Substitutions in a minibinder against a DUF952 protein

A phenylalanine in a surface loop sits amid the binding site on the target, a DUF952 domain-containing protein from Cytophagales. A 94-residue minibinder covers this site with three strands and a loop. All structures and binding effects here are predictions, not measurements, and may be mistaken.

Target sequence: MIYHIVVQSEWSLQANHDLYFPADFNSVGFIHCCTYSQLKGVLQRYFQDRSDLLLLSIDEHMLDAELKYEPGLNGELFPHLYGPINSKSIVKVELIR

Starting binder: MTLEEQLEAALALVRARLSPEDAREVARGVRRIFARFARVARRYPGHEVQVPYYLRVSDDGIHRFEALMYVVPRSSGRPVPESSREYRFVYRAQ

Computed backbone of the complex, before any changes:
């Protein structure tokens, strides 16, 4: 199980579509995901003082795009998804702070 | 970026990743998708657009262009959910 954090307004653009793309996909080239143990650190580092966040729970075995574990800023390995998240791989969407 | 600028970027990707023959066919599909969204975008004067896309090139010869397109008015900077369209084009090389 891997996770992706999305702002509620961005999710509303795509909730009824078969594919999810973050707005910066063309410039970044992959989707930033995290493991459960990494989630707290990601929220503290990148999403401080945000209250409109959704957590996508993703079954990595159902992904269509290629998943690679690659070093982040501090050398810790993070799951990077090279393509959009196909909607069938999203098993849960829940509001988080 | 304008929709036309984003079309040219998408076409450049297609030409870089595929044989000239396959790129010509996929580019035709990509142009049709962008033309369809252009009709949506005309309803929002003074707009910008966001067009994240992905070209999937497979060893089985099935190539897919997948995109999400939506309008972002310059006045608000906020995406318009009702403008959001998802497009797919599938090309099967021989």
């Amino acid at each position: 199980m891997i996770y992706h954090i999305v702002v509620q307004s961005e999710w509303s653009l795509q909730a009824n579509h078969d594919l999810y793309f973050p707005a910066d996909f063309n410039s970044v080239g992959f989707i930033h995901c995290c493991t459960y143990s990494q989630l707290k650190g990601v929220l503290q580092r990148y999403f401080q003082d945000r209250s409109d966040l959704l957590l996508l729970s993703i079954d990595e075995h159902m992904l269509d795009a290629e998943l690679k574990y690659e070093p982040g800023l501090n050398g810790e390995l993070f799951p990077h998804l090279y393509g959009p998240i196909n909607s069938k791989s999203i098993v849960k969407v829940e509001l988080i702070r | 970026m304008t929709l036309e600028e984003q079309l040219e970027a998408a076409l450049a990707l297609v030409r870089a990743r595929l044989s000239p023959e396959d790129a010509r066919e996929v580019a035709r599909g990509v142009r049709r998708i962008f033309a369809r969204f252009a009709r949506v975008a005309r309803r929002y004067p003074g707009h910008e657009v966001q067009v994240p896309y992905y070209l999937r090139v497979s060893d089985d010869g099935i190539h897919r262009f997948e995109a999400l397109m939506y309008v972002v008015p310059r006045s608000s900077g906020r995406p318009v959910p009702e403008s959001s369209r998802e497009y797919r084009f599938v090309y099967r090389a021989q």

Each variant is made from the template, the best design so far. Residues belong to the binder unless marked as the target's.

1. The starting design receives p.Leu13Glu, p.Tyr53Phe and p.His63Glu. Tyr53 lies against target Asn26 and forms a backbone hydrogen bond with it; Leu13 and His63 have no lasting target contact. Predicted binding is much weaker, and no reliable complex emerges. Charging the helical Leu13 might disturb the binder's fold, but the three effects cannot be separated.

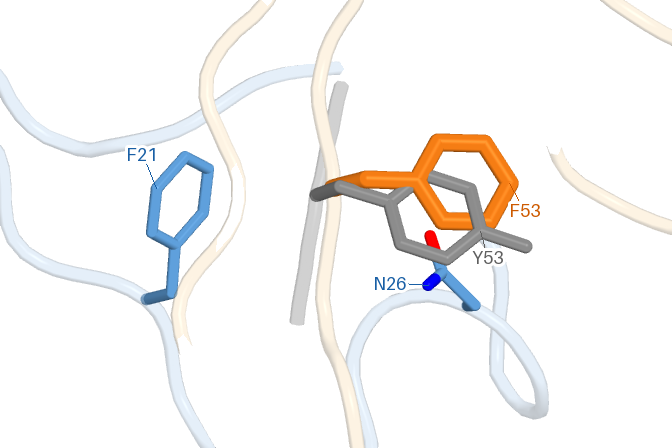
The p.Tyr53Phe substitution, old side chain gray and new orange, with target Phe21 and Asn26 in blue. Each close-up shows one of several predicted models, with close polar atoms joined by dashes; the description keeps to bonds found in a majority of the models.

2. This variant combines p.Val80Phe and p.Arg88Trp. Loop residue Val80 grazes target Leu13, while Arg88, on strand 3, touches target Leu19 and forms a salt bridge with target Asp18. Predicted binding weakens. The binder's placement becomes uncertain, so added bulk and the lost charge are only possible causes.

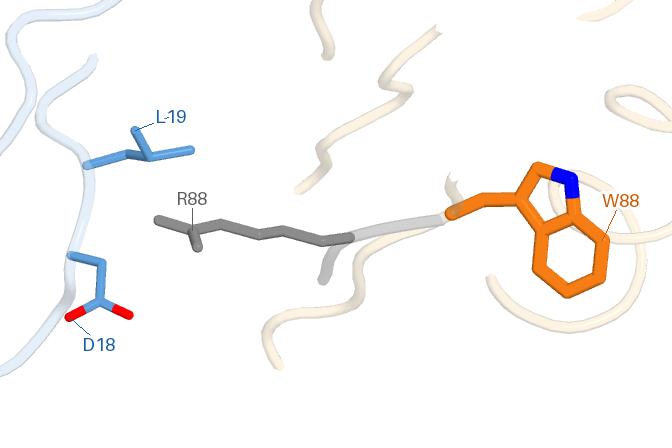
The p.Arg88Trp substitution, overlaid on the earlier pose, with target Asp18 and Leu19.

3. On strand 2, p.Glu66Asp shortens an acidic side chain that rests on target Leu19. Predicted binding is stronger, and the variant becomes the template. Asp66 touches target Leu19 and Phe21, Ser84 gains contact with target Leu13, and Arg88 loses its salt bridge. The shorter side chain may fit better beside this hydrophobic patch, and the bridge appears dispensable.

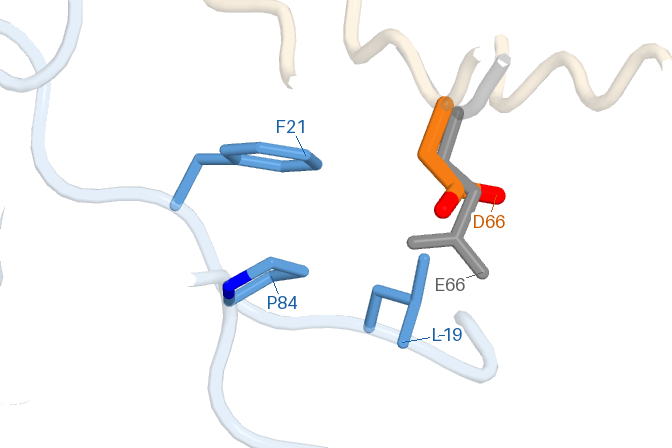
The p.Glu66Asp substitution with target Leu19, Phe21 and Pro84.

4. With p.Val80Met, a longer, flexible side chain replaces the valine that grazes target Leu13. The result is weaker predicted binding. Met80 makes equally scant contact, and Ser84 no longer lies against target Leu13, suggesting a small change in how the loop sits.

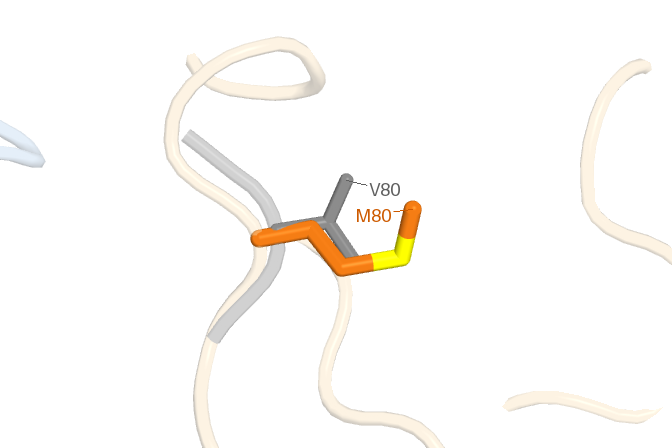
The p.Val80Met substitution, with no target residue near enough to draw.

5. The substitution p.Glu86Asp shortens a strand 3 residue that touches target His17 and Asp18 and hydrogen-bonds to the backbone of target Asp18 and Leu19, despite the nearby like charge. Predicted binding falls sharply. Asp86 keeps only the target His17 contact, and Ser84 loses its bond to the target Leu13 backbone. New hydrogen bonds from Tyr70 to target Gln14 and Phe21 do not compensate. Aspartate is probably too short to reach the target's backbone.

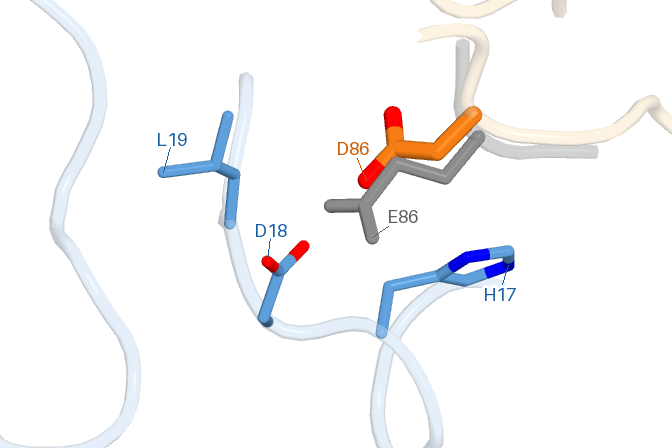
The p.Glu86Asp substitution with target His17, Asp18 and Leu19.

6. Here p.Tyr54Phe, p.Arg78Ile and p.Arg88Met come together. Tyr54, on strand 1, nestles among target Phe21, Phe25, Gly83 and Pro84 and hydrogen-bonds to the target Tyr82 backbone. Arg78 has no steady target contact, and Arg88 skims target Leu19. Binding is predicted to be far weaker. Phe54 keeps the packing but loses the bond, Met88 meets target Leu13, and the binder shifts. The missing hydroxyl is a plausible cause, though not an isolated one.

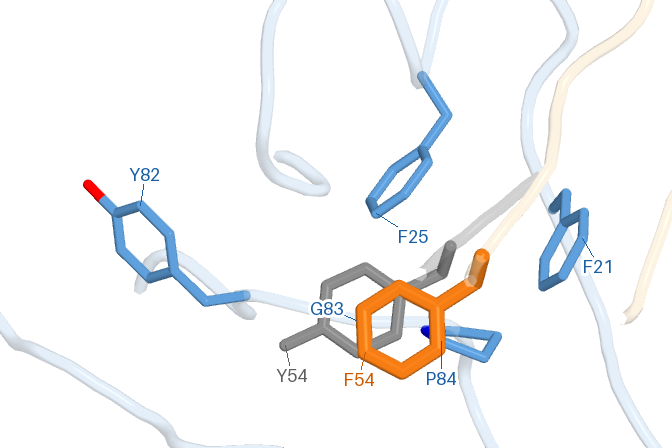
The p.Tyr54Phe substitution with target Phe21, Phe25 and Tyr82.

7. In the loop, p.Val80Ile adds one carbon to the valine at the edge of target Leu13. Predicted binding is weaker. Like methionine, isoleucine gains no contact, and Ser84 loses its packing against target Leu13. Extra bulk may unsettle the loop whether or not it is branched.

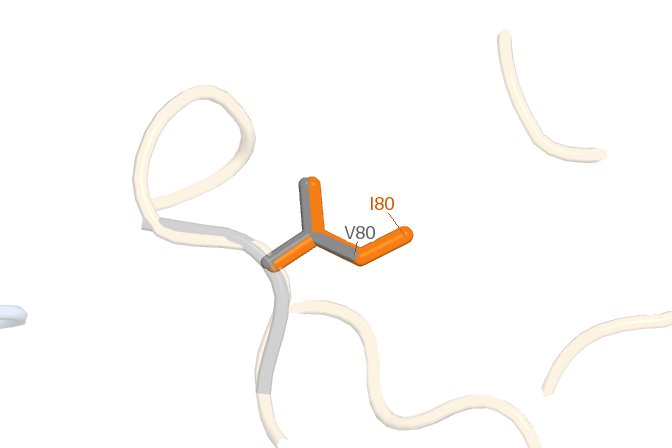
The p.Val80Ile substitution, with no target residue in drawing range.

8. This variant carries p.Gln50Glu, p.Tyr54Phe and p.Arg88Gln. Gln50 and Arg88 brush target Ala23 and Leu19 respectively, and Tyr54 bonds to the target Tyr82 backbone. A large drop in predicted binding follows. Phe54 stays in the aromatic patch without the hydrogen bond, Glu50 remains peripheral, and Gln88 has no lasting contact. Suspicion again falls on the hydroxyl, although both Phe54 variants also replace Arg88.

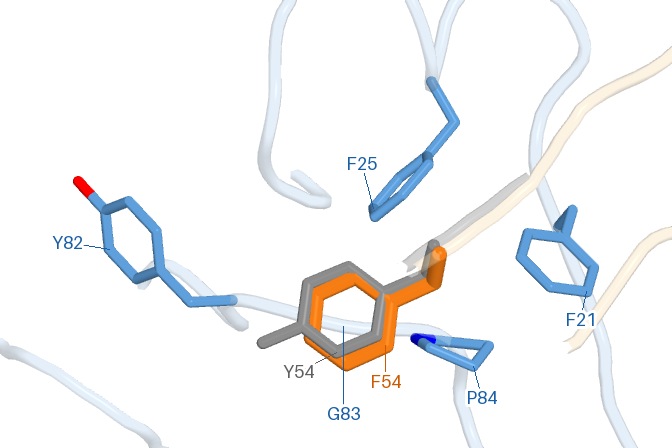
The p.Tyr54Phe substitution among target Phe21, Phe25, Tyr82, Gly83 and Pro84.

9. The substitutions are p.Gln6Arg, p.Pro52Asn and p.Ser75Ala. Pro52 rests on target Phe21, Gln6 grazes target Asn26, and Ser75 makes no steady contact. Predicted binding strengthens, and all three join Asp66 in the template. Asn52 keeps the packing and adds a hydrogen bond to the target Pro22 backbone, while Arg6 and Ala75 have no lasting target contact. Gln50 and Arg56 gain bonds to the backbone of target Ala23 and Asp64 respectively, as Val51 loses one to target Asn26. Asparagine can donate hydrogen bonds where proline cannot, which may help, but the gain belongs to the set.

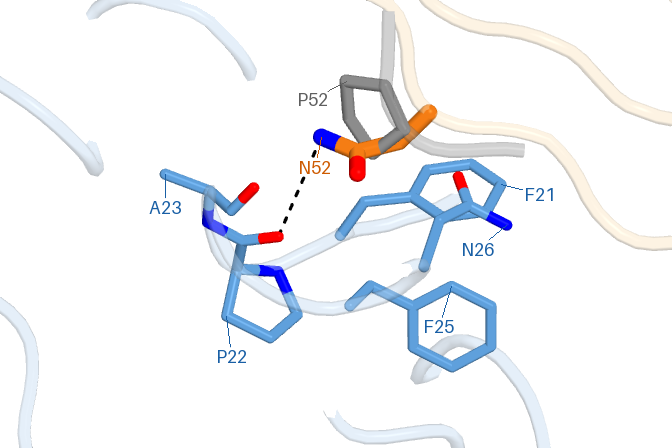
The p.Pro52Asn substitution with target Phe21, Pro22, Ala23, Phe25 and Asn26.

10. The pair p.Tyr53Thr and p.Glu86Val alters the tyrosine bonded to target Asn26 and the glutamate bonded to the backbone of target Asp18 and Leu19. Predicted binding is much weaker. Thr53 makes only glancing contacts, and Val86 touches target His17 and Leu19 without hydrogen bonds. Lost bonds at either position could be responsible.

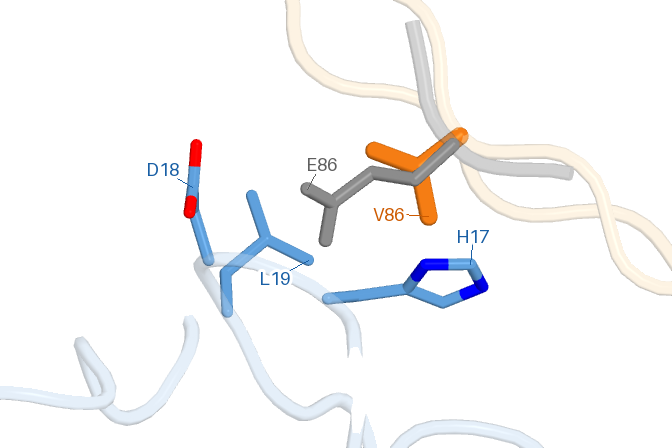
The p.Glu86Val substitution with target His17, Asp18 and Leu19.

11. Next come p.Pro81Met, p.Glu86Leu and p.Arg88Lys. Pro81 lies on target Leu13, and Glu86 bonds to target Asp18 and Leu19, which Arg88 only skims. Predicted binding weakens greatly. Met81 makes little contact, Leu86 meets target Leu13, Gln14 and His17 without hydrogen bonds, and Tyr54 loses its bond to target Tyr82. Salt bridges form from Lys88 and Arg64 to target Asp18, and from Arg56 to target Asp64, but apparently cannot replace what is lost.

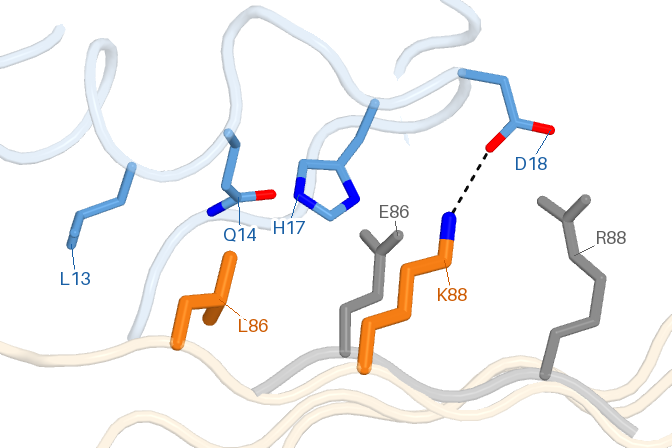
The p.Glu86Leu and p.Arg88Lys substitutions, the old binder overlaid on the new pose, with target Leu13, Gln14, His17 and Asp18.

12. Two polar residues turn hydrophobic in p.Gln50Met and p.Arg64Leu. Gln50 bonds to the target Ala23 backbone, and binder Arg64 brushes target Asp64. Far weaker binding is predicted, with no dependable placement of the binder. Methionine lacks glutamine's hydrogen-bonding amide, which may contribute.

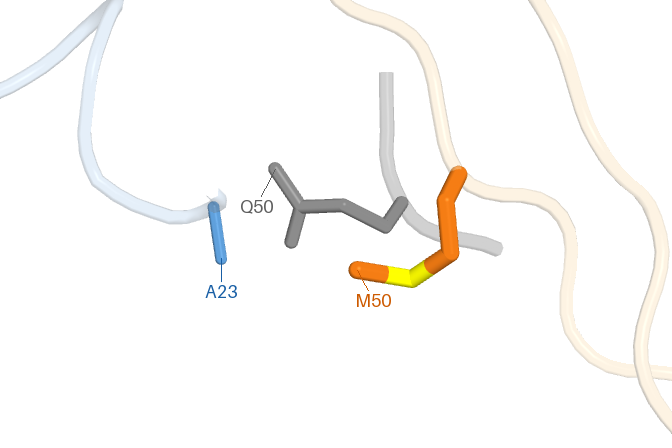
The p.Gln50Met substitution with target Ala23.

13. Two tyrosines change through p.Tyr53Phe and p.Tyr70Lys. Tyr53 lies on target Asn26, and Tyr70 on target Leu13. Predicted binding drops steeply, and the modelled complex is too uncertain to read. Lysine may be a poor partner for leucine, but both Phe53 variants behave alike, so that hydroxyl could also matter.

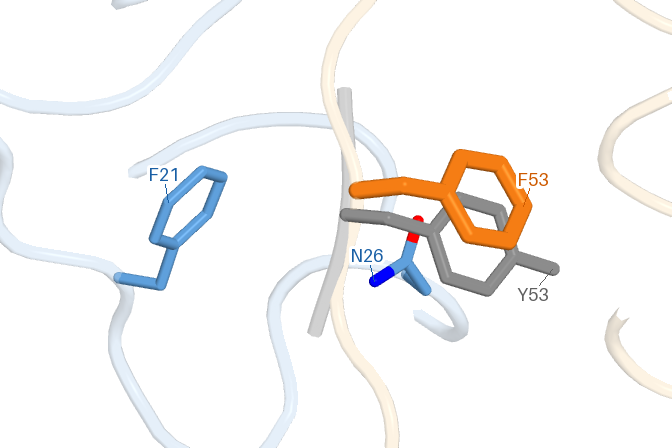
The p.Tyr53Phe substitution with target Phe21 and Asn26.

14. Strand 2 receives p.Asp66Ser and p.Leu68Arg. Asp66 touches target Leu19, and Leu68 sits against target Gln14 and Phe21. The variant is much weaker in predicted binding. Ser66 hardly reaches the target, whereas Arg68 adds hydrogen bonds to target Gln14 and the target Leu19 backbone. Lost packing at position 66, or the cost of burying a charge, may outweigh those bonds.

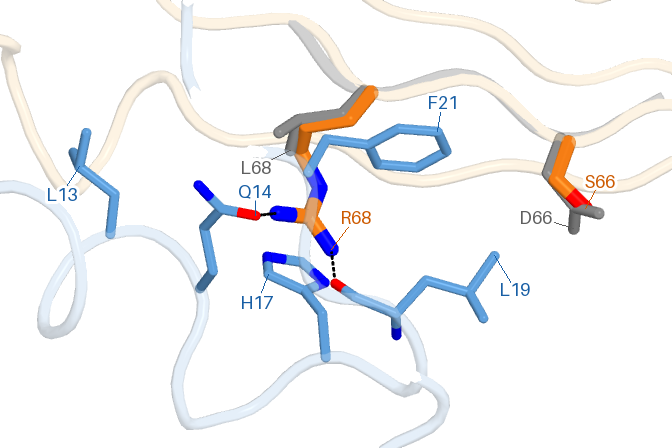
The p.Leu68Arg and p.Asp66Ser substitutions with target Gln14, His17, Leu19 and Phe21.

15. This variant pairs p.Tyr54Val with p.Pro79Glu. Tyr54 occupies the target's aromatic patch, and Pro79 rests on target Leu13. Predicted binding is far weaker. Val54 still touches target Phe21 and Phe25 but no longer reaches target Tyr82, Gly83 or Pro84. Glu79 bonds to target Ser12, while Pro81 loses its packing on target Leu13. Poorer coverage of both patches is a likely explanation.

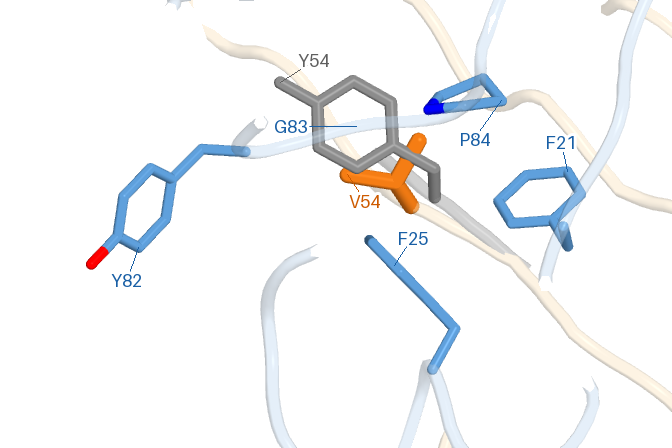
The p.Tyr54Val substitution with target Phe21, Phe25, Tyr82, Gly83 and Pro84.

16. The template receives p.Val71Ala and p.Glu86Gln. Val71 has no steady target contact, and Glu86 bonds to the target backbone beside the negative charge of target Asp18. Predicted binding is stronger, and both substitutions are kept. Gln86 preserves the bonds to target Asp18 and Leu19, Ala71 stays off the interface, and Arg56 loses its bond to target Asp64. Glutamine plausibly offers glutamate's reach without the repulsion, although Ala71 may contribute.

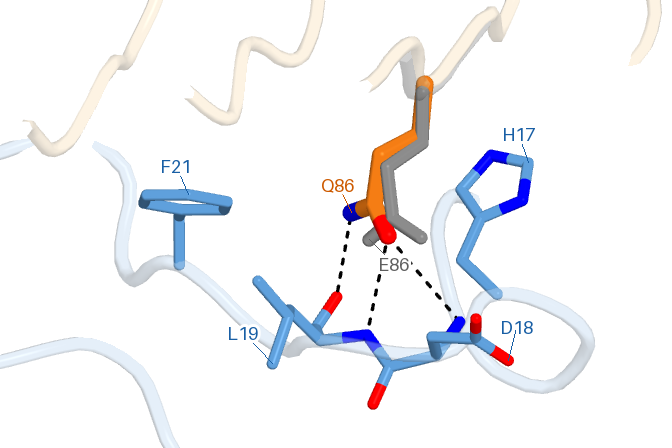
The p.Glu86Gln substitution with target His17, Asp18, Leu19 and Phe21.

Variant 16 is the best overall, with a confidently modelled interface and much stronger predicted binding than the start. It carries p.Gln6Arg, p.Pro52Asn, p.Glu66Asp, p.Val71Ala, p.Ser75Ala and p.Glu86Gln.

Final binder: MTLEERLEAALALVRARLSPEDAREVARGVRRIFARFARVARRYPGHEVQVNYYLRVSDDGIHRFDALMYAVPRASGRPVPESSRQYRFVYRAQ

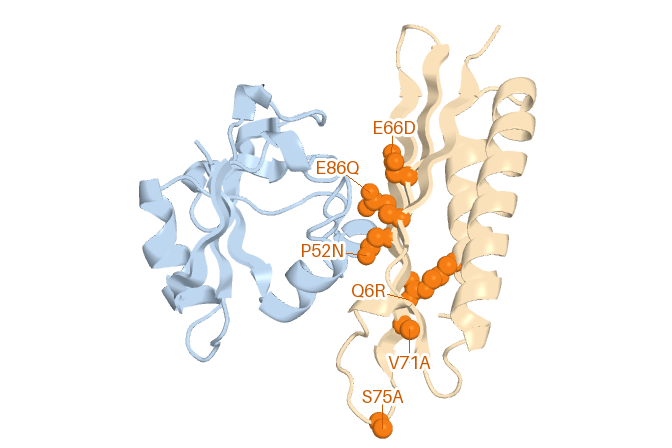
The final complex, target pale blue and binder pale orange, with side chains changed from the start as orange spheres.

The predictions favor a binder that hydrogen-bonds to the backbone of the target's loops while covering the hydrophobic residues beside them. Position 86 suits a polar side chain long enough to reach target Asp18 and Leu19, apparently best when neutral. Tyr54 supplies both aromatic packing and a bond to target Tyr82. Asn52 and Tyr53 engage target Pro22 and Asn26, while the short Asp66 and nonpolar Leu68 cover target Leu19 and Phe21. Tyr70, Pro79 and Pro81 surround target Leu13, and Ser84 bonds to its backbone.

The predictions disfavor shortening position 86 or enlarging Val80. On the less direct evidence of combined substitutions, they also disfavor hydrophobic residues at 86, replacing Tyr53 or Tyr54, and charges at 68, 70 or 79. Added salt bridges do not appear to make up for lost bonds to the target's backbone.